Designing a minibinder against an OsmC family protein

The site on this OsmC family protein is a largely helical surface where acidic side chains lie among small alanines and a few aromatic rings. The chemical problem is to cover its nonpolar parts without stripping water from charged groups and leaving them unpaired.

The target sequence is: MSDSARTQRFGVSATSDSHTKTTVSTRDFEFVVDEPPESGGTDDGPTPVEYLLGSWAGCLNVVAHTVADEYGFDLESVEIDLEGEIDPAKFLGKTEDGRAGYRGIDVTIDVEADADEDTIEAWFAEVEERCPVGDNIQNETPATIDLEY

The starting binder, 66 residues long, is: VSEAEREYRERLAVVERLLAEAGVPRDSPLAVVGYRLAARAADSPNARRAYERIRRILERRIARRR

All structures and shifts in binding described here are computational predictions, not experimental observations. Each round alters the parent sequence, meaning the best design so far. Residues cited with numbers up to 66 are the binder's, and higher numbers are the target's.

Round 1 tries L30R, in the binder's second helix, and ranks far worse. The leucine rests against target D118 and E121, whereas the arginine variant has no reliable placement. Nearby acids are evidently not enough to make a positive charge suitable here.

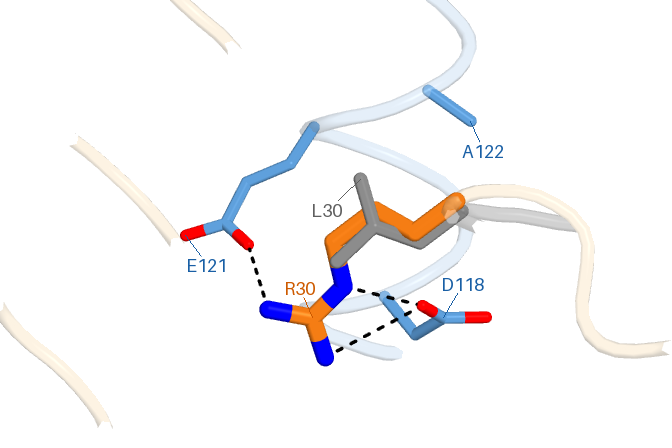
L30R is shown beside target D118, E121 and A122, with the old side chain gray, the new one orange and the target residues blue. Here and below, any dashes link polar atoms that lie close in one sampled model; a bond that most other predictions lack is treated as absent in the text.

Round 2 makes L37W, further along that helix, and is predicted to destabilize the complex greatly. L37 lies against target E129. With tryptophan the binding arrangement is uncertain, so a poor fit for the bulky double ring is only a possible explanation.

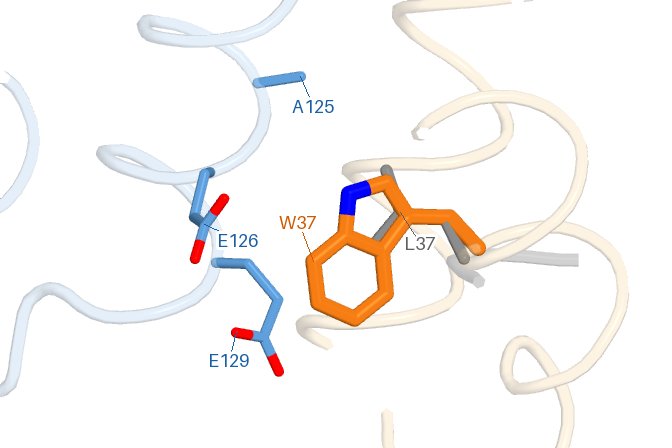
L37W is shown with target A125, E126 and E129.

In round 3, A50P in the third helix ranks about level with the parent sequence. Proline extends the alanine's contact with target A125 to E128 and E129, and binder N46 gains a hydrogen bond to the E128 backbone. However, binder S28 loses its hydrogen bond to D118, and R53 comes off A125. Gains and losses may cancel, and alanine stays.

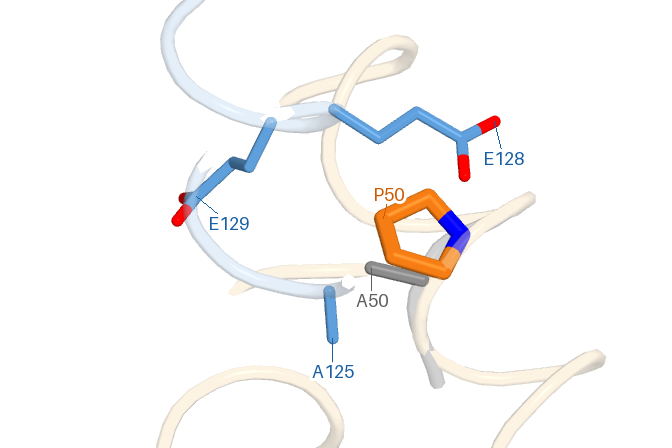
A50P is shown against target A125, E128 and E129.

Round 4 brings P29L/L37Y to the second helix, and the pair is far inferior by the score. The original residues touch target T119 and E129 respectively, but the variant cannot be placed with confidence. Neither change can be blamed individually, and both are dropped.

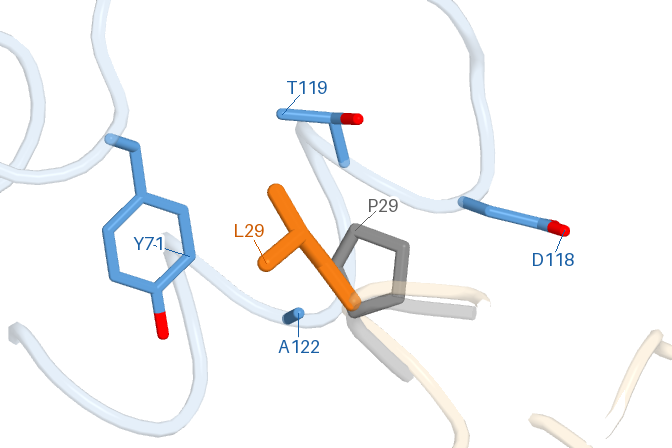
P29L is shown near target Y71, D118, T119 and A122.

With R61N in round 5, the modelled interface deteriorates sharply. This third-helix arginine forms salt bridges with target E117 and D118, while the shorter, neutral asparagine only grazes D118. The S28 hydrogen bond also goes. Lost charge pairing probably outweighs the contacts gained by binder L30 and N46, and arginine is kept.

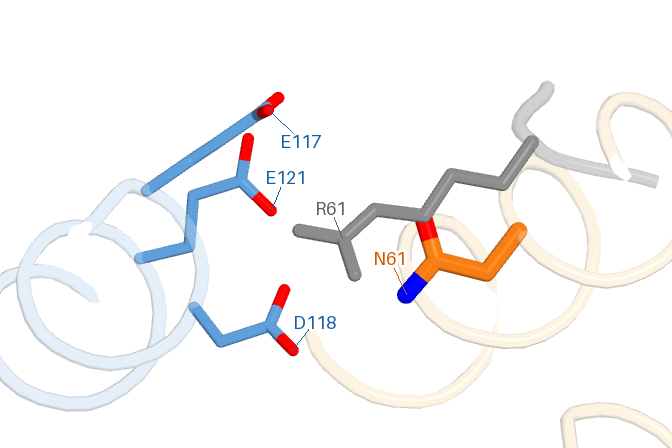
R61N is shown with target E117, D118 and E121.

Round 6 introduces V33I in the second helix and is predicted to stabilize the complex. Valine contacts only target A122, while isoleucine, one carbon larger, also reaches Y71 and W123, apparently filling a nonpolar space more fully. Binder V32 now meets Y71, and L37 and R40 engage E126, although S28, L30 and R36 each give up an interaction. V33I enters the parent sequence.

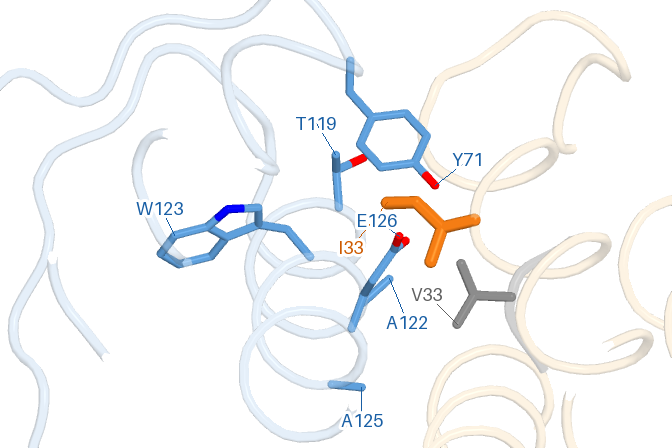
V33I is shown among target residues including Y71, A122 and W123.

Round 7 tests N46R in the third helix, which ranks far worse. Asparagine hydrogen-bonds to target D135 and N139. Arginine instead makes a salt bridge with D135 and hydrogen bonds to Q138 and the E128 backbone. Binder R36 and R40 also come near the positive target R130, but the contacts do not clearly explain so large a setback. N46 stays.

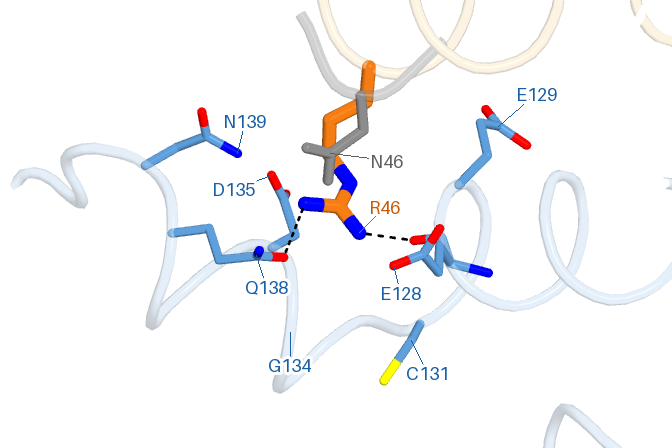
N46R is shown with target E128, E129, D135, Q138 and N139.

P29I, in round 8, leaves the modelled interface about as good as before. Proline only brushes target Y71 and T119, whereas isoleucine settles against both and against F73. The added nonpolar contact brings no evident benefit, so proline is retained.

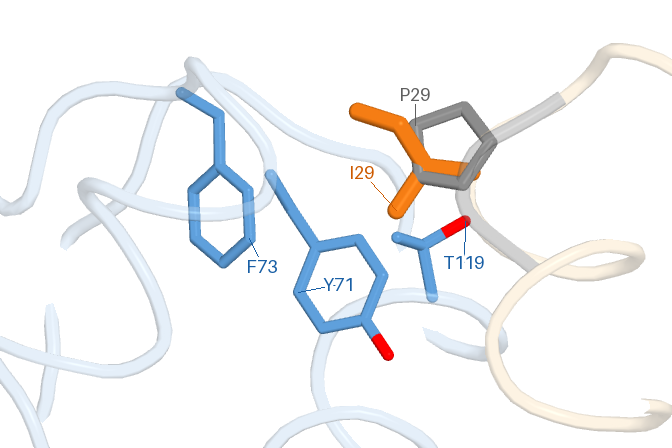
P29I is shown beside target Y71, F73 and T119.

Round 9 makes R60E in the third helix and is far inferior by the score. In the parent sequence, R60 forms salt bridges with target D118 and E121. Glutamate would face those acids with a like charge, a plausible reason why no dependable complex emerges. The change is discarded.

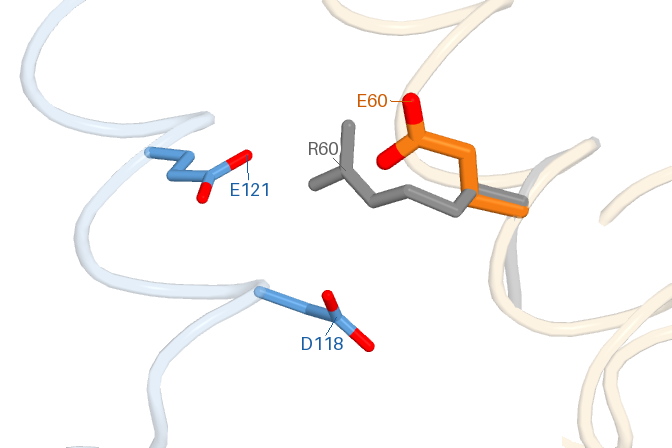
R60E is laid onto the parent's pose, next to target D118 and E121.

In round 10, I33R is predicted to destabilize the complex severely. Isoleucine nestles among target Y71, A122 and W123, and the arginine variant has no well-defined pose. Burying a long, charged side chain in that nonpolar patch is probably costly, and I33 remains.

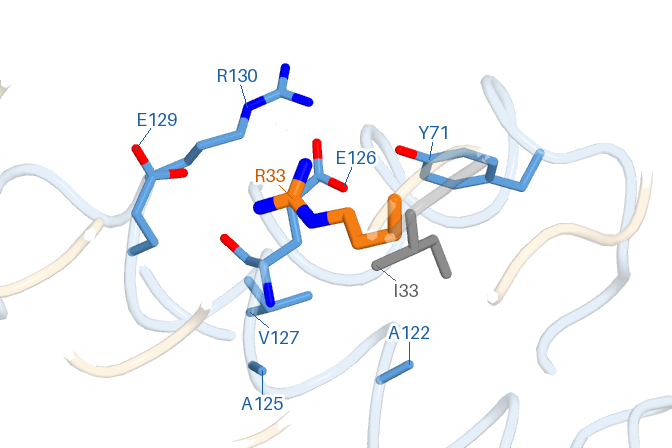
I33R is overlaid on the parent's pose, near target Y71, A122, E126 and R130.

Round 11 tries R40A in the second helix and ranks worse. Arginine pairs with target E126 and E129, while alanine holds no lasting contact. The binder shifts, gaining contacts around D118, T119 and E121, but V32 leaves Y71 and I33 leaves both Y71 and W123. The salt bridges may therefore help align the helix, and R40 is kept.

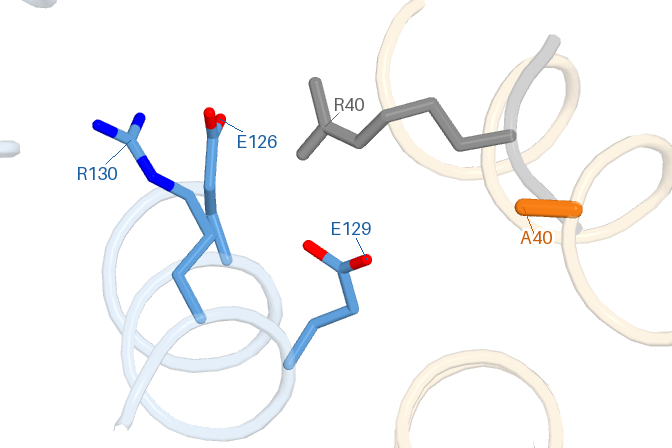
R40A is shown with target E126, E129 and R130.

With V32K in round 12, the modelled interface improves. Both side chains at this second-helix position lean on target Y71. Binder R36 regains its salt bridge with E126, even as it and R40 approach the like charge of R130. Lysine may suit the spot because its hydrocarbon stem can cover the ring while its charge complements an acidic surface. V32K is carried forward alongside V33I.

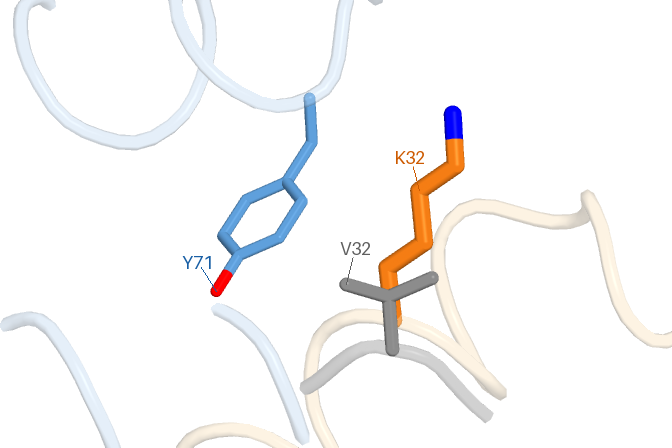
V32K is shown against target Y71.

Round 13 makes the reversion I33V, which ranks far worse. Valine keeps target A122 but loses Y71 and W123, and the binder moves. K32 parts from Y71, and R36 loses its salt bridge to E70 and its hydrogen bond to Y71. New contacts from P29, L30 and L37 do not compensate. The isoleucine, which stays, seems to hold its neighbors in register.

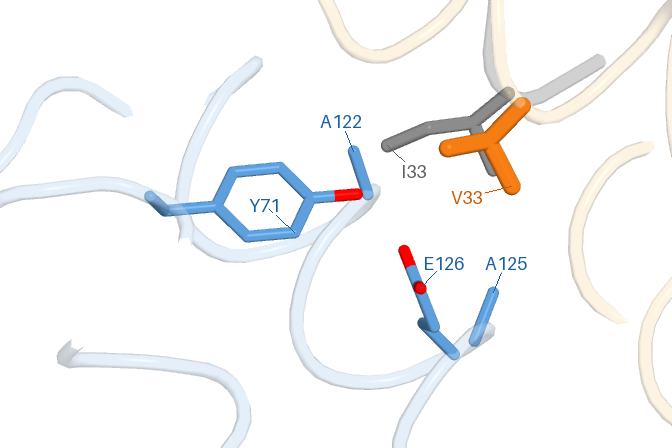
I33V is shown with target Y71, A122, A125 and E126, with the old binder laid onto the new pose.

Round 14 combines I33V/A50V, and the modelled interface deteriorates badly. V50 adds target E128 to the alanine's contacts with A125 and E129, while V33 touches A122 and E126 but neither aromatic ring. The pose shifts again, with the same losses at K32 and R36. Given round 13, the reversion could account for the result, and A50V does not rescue it. Neither is kept.

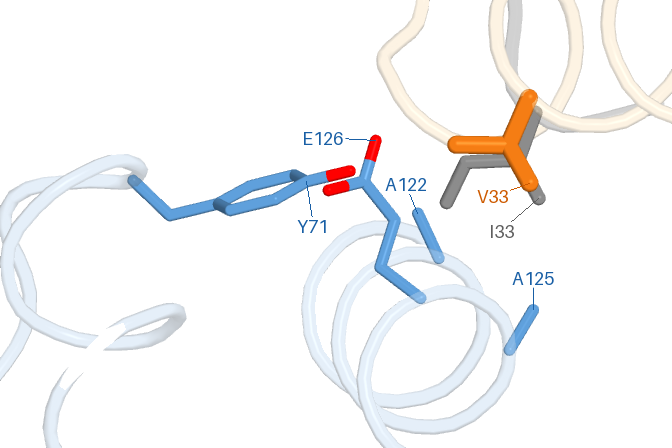
I33V from the I33V/A50V pair is shown near target Y71, A122, A125 and E126, with the old binder laid onto the new pose.

Round 15 combines L37Y/R53E and is superior by the score. Where leucine touches only target E126, tyrosine lies across E126 and E129 and hydrogen-bonds to the latter. In the third helix, E53 keeps the arginine's contact with A125 but gives up its salt bridge to E128. Binder L30 gains contact with T119 and R36 with E126, while N46 leaves E129.

The tyrosine's hydrogen bond is an appealing explanation, but neither change is tested alone. L37Y also appears in the unsuccessful pair of round 4, so the accompanying change or the background evidently matters. Both changes join the parent sequence.

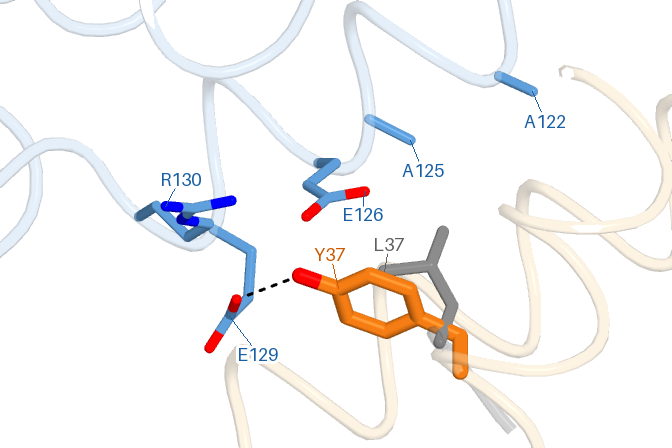
L37Y is shown with target A122, A125, E126, E129 and R130.

Round 16 applies L30R to this parent sequence and is predicted to destabilize the complex greatly. Leucine now sits against target D118 and T119, and arginine again leaves the binder without a credible placement. The same result in two backgrounds suggests that the position itself suits arginine poorly, and leucine stays.

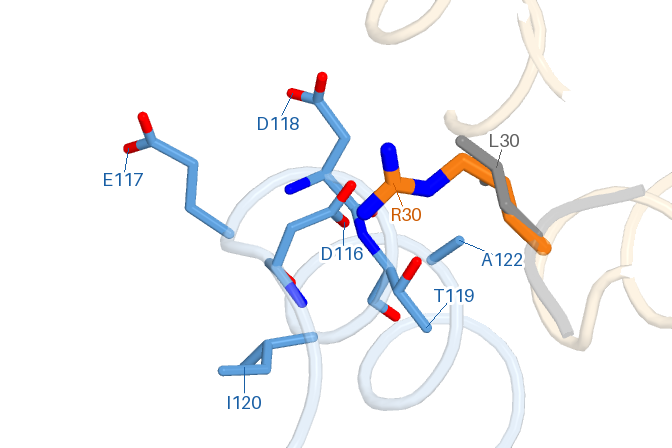
L30R is laid onto the parent's pose, near target D116, E117, D118 and T119.

Round 17 tries L30N/Y37K, which ranks far worse. The changes replace the leucine on target D118 and T119 and the tyrosine on E126 and E129, and the resulting pose is too uncertain to interpret. Lost packing at either position could be responsible, and neither change is adopted.

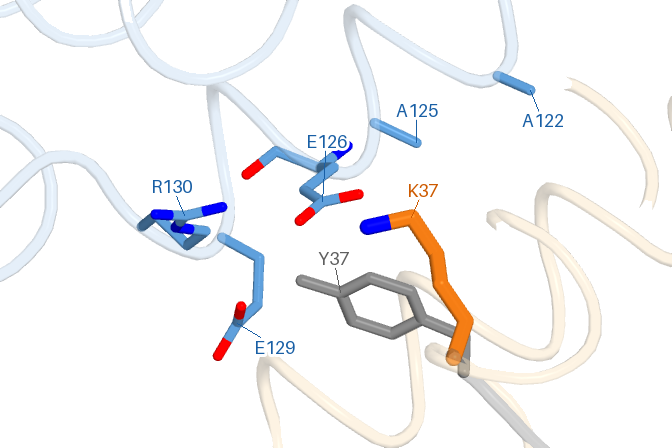
Y37K is overlaid on the parent's pose, beside target A125, E126, E129 and R130.

The best design comes from round 15, carries V32K/V33I/L37Y/R53E and ranks far better than the start. Its sequence is: VSEAEREYRERLAVVERLLAEAGVPRDSPLAKIGYRYAARAADSPNARRAYEEIRRILERRIARRR

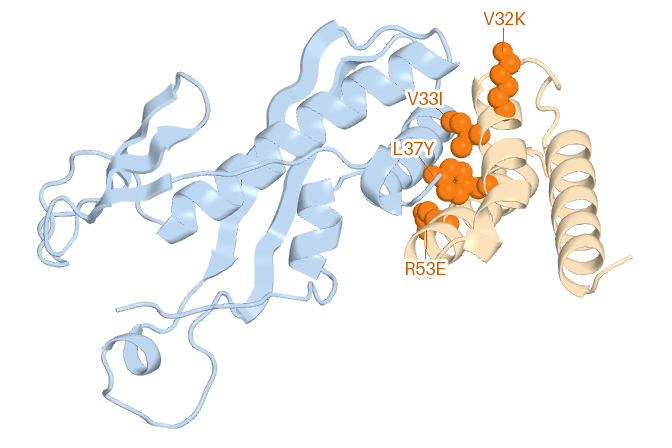
The whole final complex is shown with the target pale blue, the binder pale orange and the side chains that differ from the start as orange spheres.

The predictions favor a binder with a closely fitted nonpolar center bordered by positive charges, as in the confidently modelled final interface. The clearest preference is isoleucine at position 33, reaching target Y71, A122 and W123, with lysine preferred to valine at 32. L30 covers D118 and T119, while A50, I54 and I57 line the target helix around A122 and A125. Tyrosine at 37, spanning E126 and E129, is favored in combination with E53.

Around that center, the predictions favor arginine at 40 for target E126 and E129, and at 60 and 61 for the acidic cluster of D116, D118 and E121. R36 and R64 add further salt bridges, though neither is varied, and position 46 does better with a small, neutral hydrogen-bonding asparagine than with arginine. The changes to avoid are shortening I33, removing or reversing the charge at 40, 60 or 61, placing tryptophan at 37, and putting arginine at 30, 33 or 46 simply because the target is acidic.